# Designing a nanobody against Prostate and testis expressed protein 1-like

Target, Prostate and testis expressed protein 1-like from Canidae: MTEIIQCRMCHLQFPGEKCSRGRGFCIATENEVCMTGRIFKKDGTPWLTFMGCLEKCANVDKIKWSIYLVKFRCCRGYDLCNESL

Starting nanobody, numbered sequentially along its chain: QVQLVESGGGLVQAGGSLTLSCVASGRSFSTYNMGWFRQAPGKEREFVAAIAWIVGITNYADSVKGRFTISRDDAKNTVYLQMNSLKPEETAVYYCAAQSRGPYVIDPDYYSYWGQGTQVTVSS

All structures and binding effects described here were predicted by computation rather than measured.

## CDR2 and CDR3 around target W65 and K56

The first design, A52V/R101Q, was expected to be a stronger binder than the starting nanobody. In CDR2, valine kept alanine's contact with target W65 while offering the ring more nonpolar surface. In CDR3, arginine had rested against target M35, whereas glutamine only grazed it and neighbours such as H11, F50 and L54. A neutral side chain may have suited that largely nonpolar patch, but neither edit was tested alone. Both were carried forward.

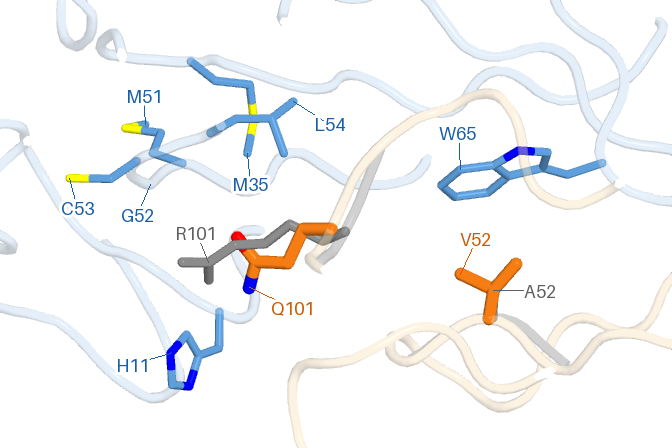
R101Q and A52V with target H11, M35, L54 and W65, with old side chains in gray, new ones in orange and target residues in blue. Throughout, dashed lines are the polar contacts of just the one model drawn; the description keeps to bonds found in a majority of the models.

Adding T58P/Y110W gave an expected stronger binder, which became the best design so far. In CDR3, Y110 had lain against target K56, and the larger tryptophan ring also reached C57 and A58. Position 58 in CDR2 only brushed target S66 before and after. Wider coverage of the target loop was the visible change, although proline may also have stiffened CDR2.

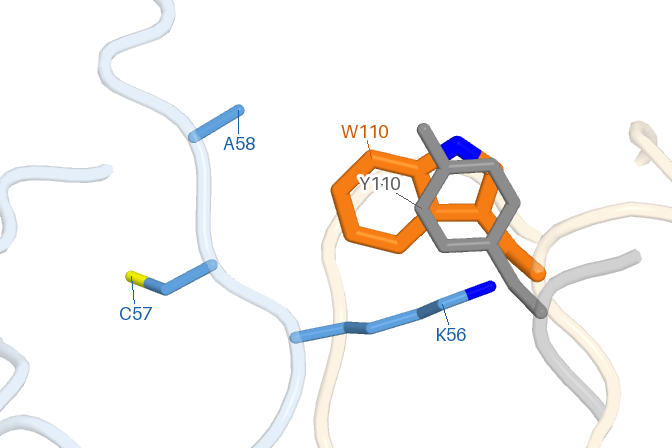
Y110W beside target K56, C57 and A58.

With V105I/I106D/D107R, all in CDR3, the nanobody was again expected to be a stronger binder, and these edits were kept. Isoleucine touched target W65 as valine had, with one more carbon to offer. Positions 106 and 107 made no lasting target contact in either form, and binder P103 lost its contact with target V60. The contacts did not explain the gain.

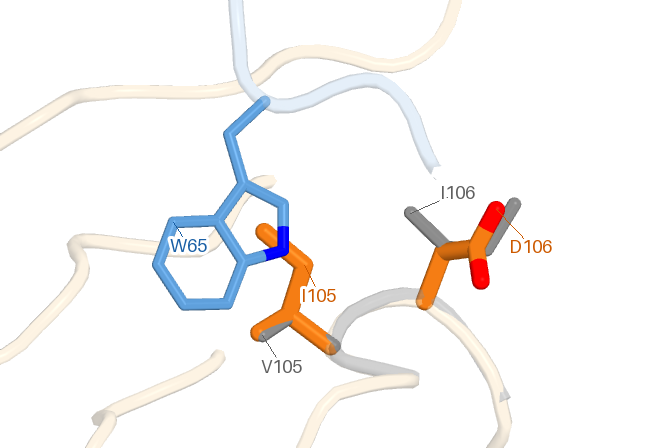
V105I and I106D with target W65.

V52L/S100T was expected to be a much weaker binder than the best design so far and was dropped. Leucine still met target W65, and CDR3 position 100 still only skimmed target L54. However, binder I57 lost its contact with W65, perhaps because the longer leucine disturbed the packing around that ring.

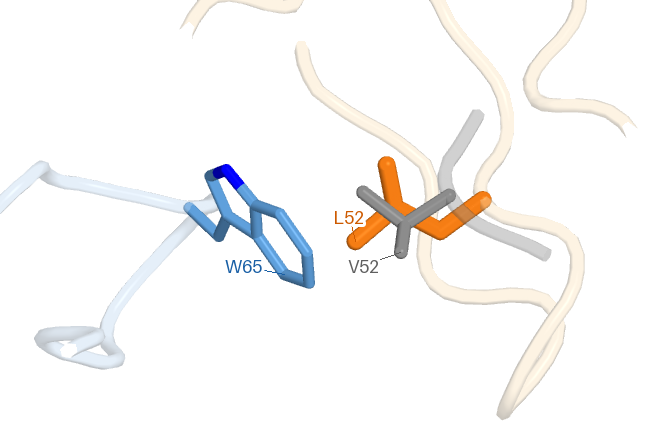
V52L next to target W65.

## CDR3 positions 101 to 105 and their CDR2 neighbours

A much weaker binder was also expected from P103E/Y104W. Proline had touched target F72 and hydrogen-bonded through its backbone to W65. Glutamate kept both, added contacts with target A58 and I63, and hydrogen-bonded to the A58 backbone. Tryptophan covered target V60 and I63 as tyrosine had, but binder W110 lost C57 and A58. The new contacts may not have repaid the loss of proline's rigidity and the charge placed among nonpolar groups.

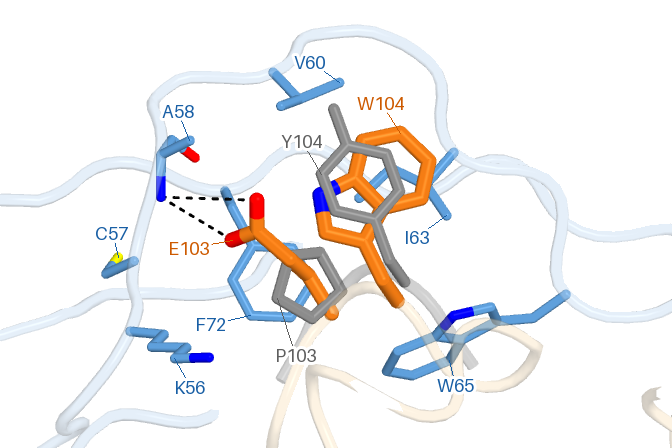
P103E and Y104W among target A58, V60, I63, W65 and F72.

V52I/Q101Y made the nanobody an expected weaker binder. Isoleucine stayed against target W65. In the best design so far, Q101 had settled onto target M35; tyrosine extended that contact to F50, G52 and L54 and hydrogen-bonded to the C53 backbone. The contacts gave no clear reason for the decline, a reminder that touching more of a target need not help.

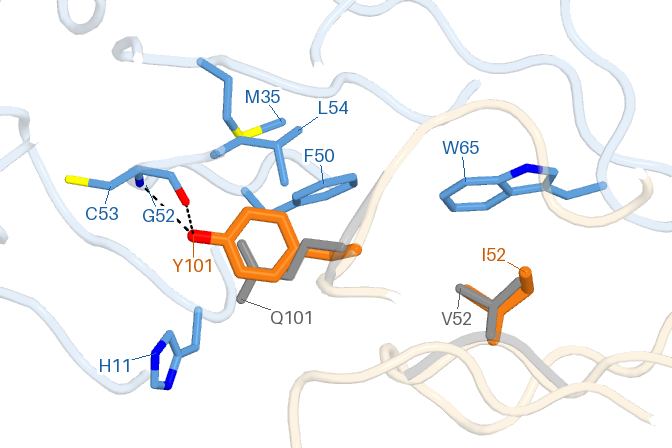
Q101Y and V52I with target M35, F50, G52, C53, L54 and W65.

The design with V55L/G102H was expected to be a weaker binder too. In CDR2, leucine kept valine's contacts with target W47 and L48. G102 had passed lightly over target L54, K56, W65 and F72, while histidine pressed on L54 and K56. Binder W110 again lost C57 and A58, suggesting that a side chain at 102 could shift CDR3.

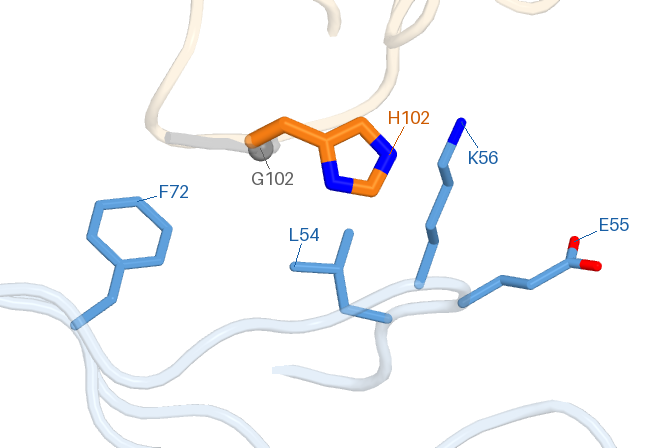
G102H near target L54, K56 and F72.

For N59R/P103A, the expectation was a weaker binder. Binder N59, in CDR2, had rested on target W65 and hydrogen-bonded to the S66 backbone. Arginine gave up both for a hydrogen bond to the backbone of target K64. Alanine retained proline's contacts, so the cost may have come from the change at 59, a looser CDR3, or both.

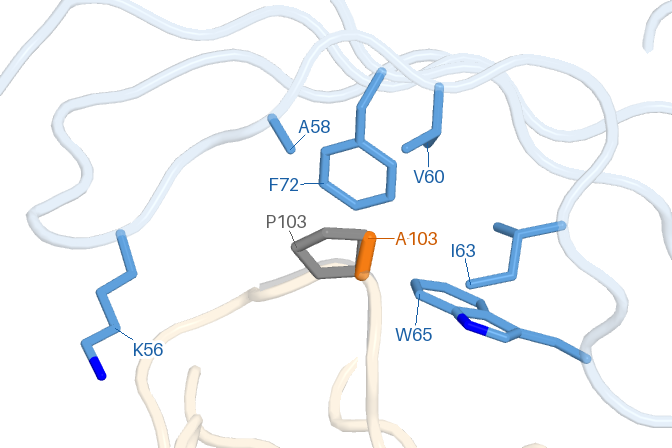
P103A with target V60, I63, W65 and F72.

Q101R/I105V restored two starting residues and was expected to be a much weaker binder. Position 101 still touched target M35, and 105 still touched W65, but binder I54 in CDR2 lost target I39 and L48. This supported keeping Q101 and I105 as a pair, without showing which mattered more.

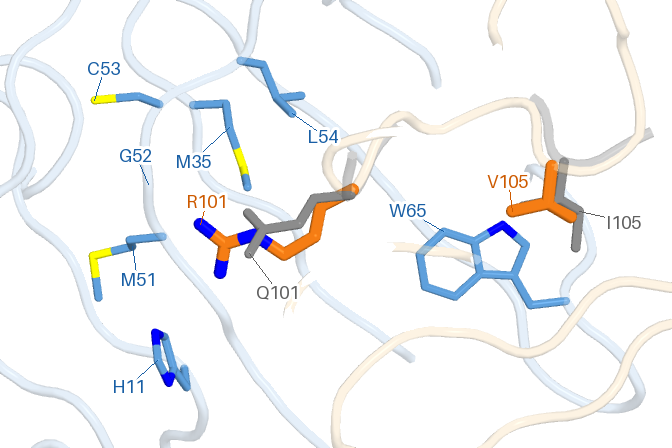
Q101R and I105V with target H11, M35, L54 and W65.

## Position 52 at target W65

The V52P/G102S design was expected to be a much weaker binder. Proline still touched target W65, and serine made the same faint contacts as glycine. Elsewhere the interface shifted: binder W53 lost target F50 and binder I54 lost L12 and I39, although binder I57, N59 and Q101 gained contacts. Either edit could have altered a loop's shape and loosened the nonpolar packing of CDR2.

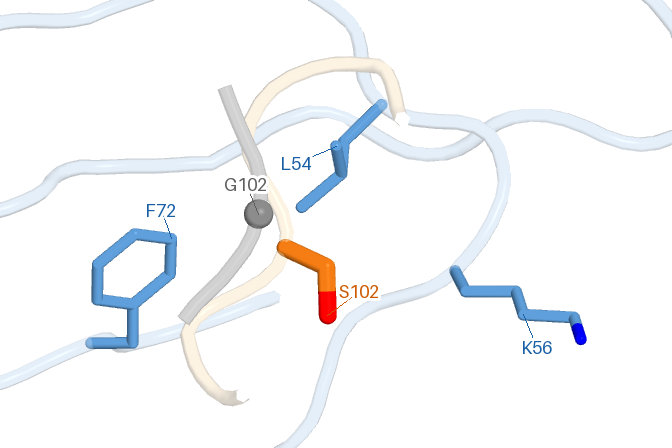
G102S beside target L54, K56 and F72.

V52P/D109S gave an expected weaker binder. Proline again met target W65. In CDR3, serine kept aspartate's hydrogen bond to target K56, since that bond used the binder's backbone, though it gave up a negative charge near the lysine. The CDR2 losses seen with V52P/G102S did not recur, hinting that G102S had contributed to them.

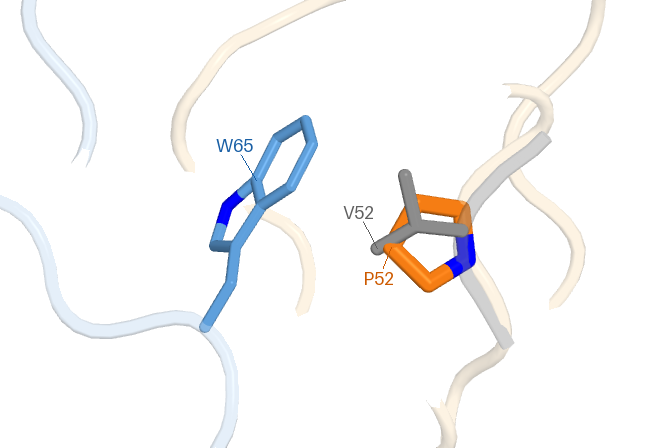
V52P against target W65.

With V52D/S100G, a weaker binder was expected. Aspartate remained against target W65, placing a charge beside the aromatic ring, and position 100 remained at the fringe of target L54. Binder I54 gained contact with W65 but lost target L12, I39 and L48. Giving up that hydrophobic patch was a plausible cost.

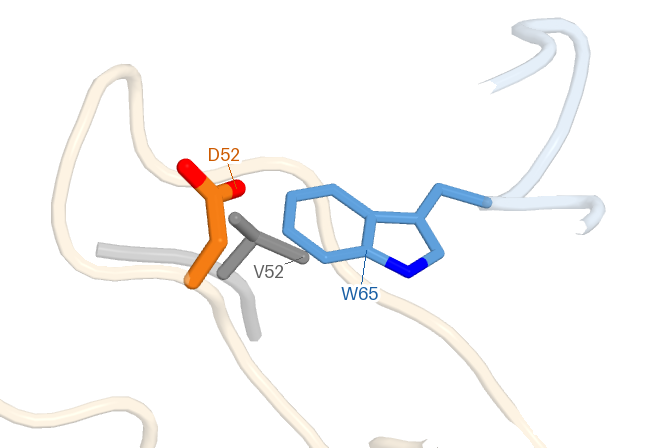
V52D against target W65.

## CDR3 along target M35, K56 and F72

P103L/W110N was expected to produce a much weaker binder. Leucine kept proline's contacts and added target A58, V60 and I63, while binder Y104 lost V60. The small, polar asparagine made no steady contact where tryptophan had covered target K56 to A58. Extra nonpolar contact at 103 apparently could not make up for losing both proline and the tryptophan ring.

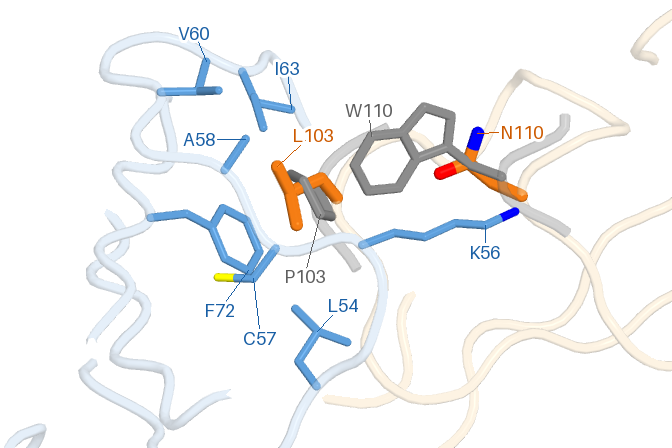
P103L and W110N with target K56, C57, A58, V60, I63 and F72.

The pair Q101Y/W110Y yielded an expected weaker binder. Y101 touched target M35, as glutamine had, and also G52. Y110 only grazed target K56 and missed C57 and A58. This fitted a preference for tryptophan at 110, although Q101Y had also appeared in another design expected to be weaker.

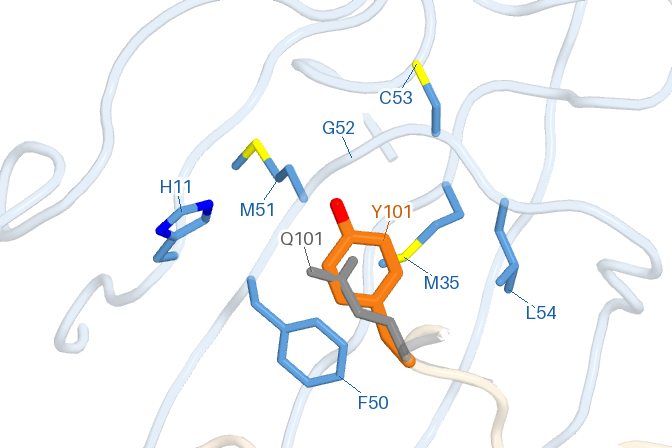
Q101Y near target M35, F50, G52 and L54.

S100H/P103K was expected to be a much weaker binder. Its placement on the target was too uncertain for new contacts to be read. S100 had barely reached target L54, and P103 had sat against F72. A long, charged lysine may have fitted poorly there, near target K56, but histidine could also have contributed.

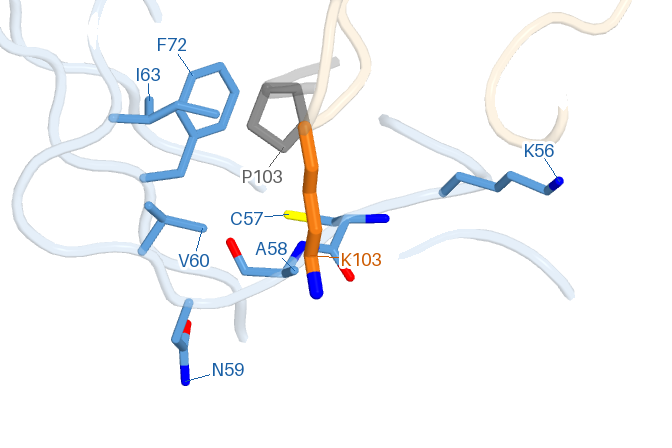
P103K, laid onto the earlier design's pose, with target K56, V60, I63 and F72.

A much weaker binder was likewise expected from P103R/Y104L, again without a reliable bound structure. The edits replaced the proline at target F72 with another positive residue and removed the aromatic ring from target V60 and I63. Either could have unsettled this part of CDR3.

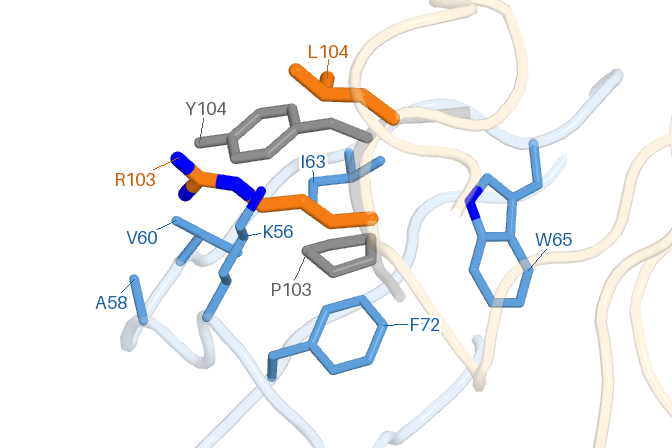
P103R and Y104L with target K56, V60, I63, W65 and F72.

## CDR2 from target H11 to S66

W53H/P58D left the nanobody an expected weaker binder. Binder W53 had lain against target H11 and F50, but the smaller, more polar histidine held neither steadily, and binder I54 lost target L12. Aspartate at 58 only brushed target S66, as proline had. The missing tryptophan surface was the likelier cause.

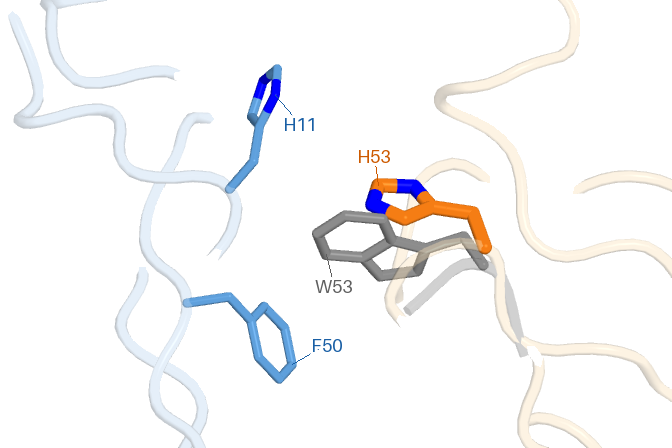
W53H beside target H11 and F50.

The N59F/P103K design was expected to be a much weaker binder, and no dependable binding position emerged. Phenylalanine lacked the amide with which binder N59 could hydrogen-bond to the target S66 backbone. Still, every design with lysine or arginine at 103 had lost a well-defined placement, which pointed to P103K without isolating it.

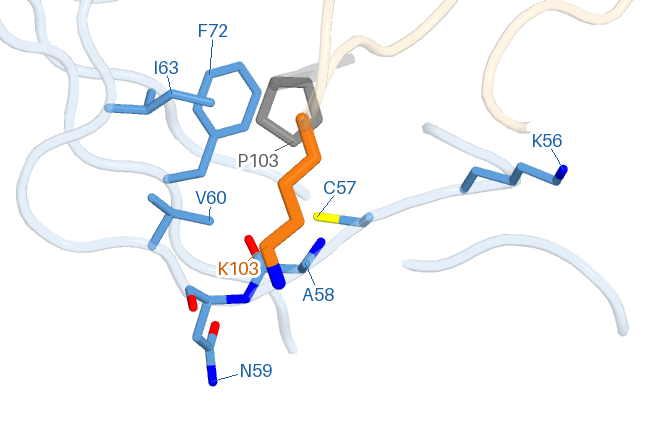
P103K, laid onto the earlier design's pose, near target K56, A58, I63 and F72.

I57V/P58T/G102A was expected to be a much weaker binder. In CDR2, valine kept isoleucine's contacts with target W65 and Y68 and added W47, while threonine gained a backbone hydrogen bond to target S66. Alanine at 102 touched the target as lightly as glycine had. Yet binder W53 lost target F50, binder I54 lost I39, and binder W110 lost A58. As with histidine and serine, replacing G102 coincided with losses elsewhere, suggesting that the loop needed glycine's small size or backbone freedom.

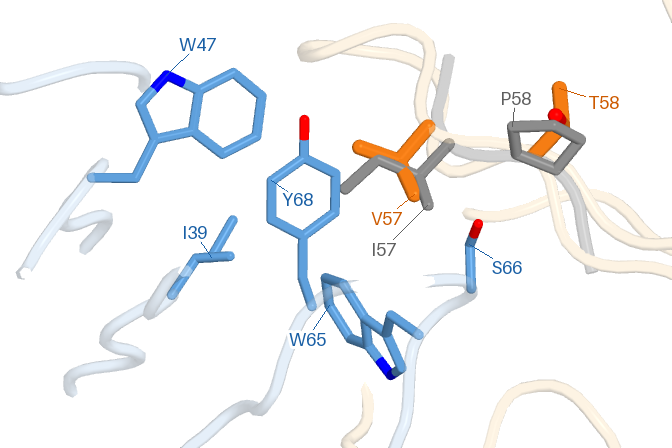
I57V and P58T with target W47, W65, S66 and Y68.

## The whole interface

The best design overall came from the first three sets of edits and carried A52V/T58P/R101Q/V105I/I106D/D107R/Y110W. It was expected to be a much stronger binder than the starting nanobody, and its interface was predicted with confidence.

Its sequence: QVQLVESGGGLVQAGGSLTLSCVASGRSFSTYNMGWFRQAPGKEREFVAAIVWIVGIPNYADSVKGRFTISRDDAKNTVYLQMNSLKPEETAVYYCAAQSQGPYIDRPDWYSYWGQGTQVTVSS

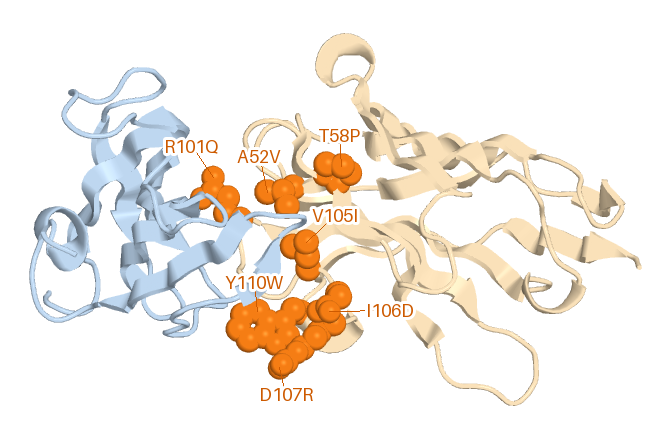
The final complex, with the target in pale blue, the binder in pale orange and side chains that differ from the start as orange spheres.

The predictions favored a largely hydrophobic interface around target W65, which was met by binder V52, I57, N59, P103 and I105. Valine at 52 and isoleucine at 105 suited that ring, and asparagine at 59 also reached the target S66 backbone. In CDR2, a large aromatic at 53 covered target H11 and F50, while branched nonpolar residues at 54 and 55 covered L12, I39, W47 and L48.

In CDR3, the predictions favored neutral glutamine at 101 by target M35, glycine at 102, proline at 103 against F72, tyrosine at 104 over V60 and I63, and tryptophan at 110 across K56 to A58. Backbone hydrogen bonds from binder 103 and 109 to target W65 and K56 completed the interface.

They disfavored replacing G102 or P103, especially with a positive charge at 103, shrinking W53 or W110, and exchanging V52 for a larger residue, proline or aspartate. Because edits always came in groups, these preferences remained inferences. Across the designs, new local contacts often came with losses around binder I54 or W110, and those trades were predicted to weaken binding.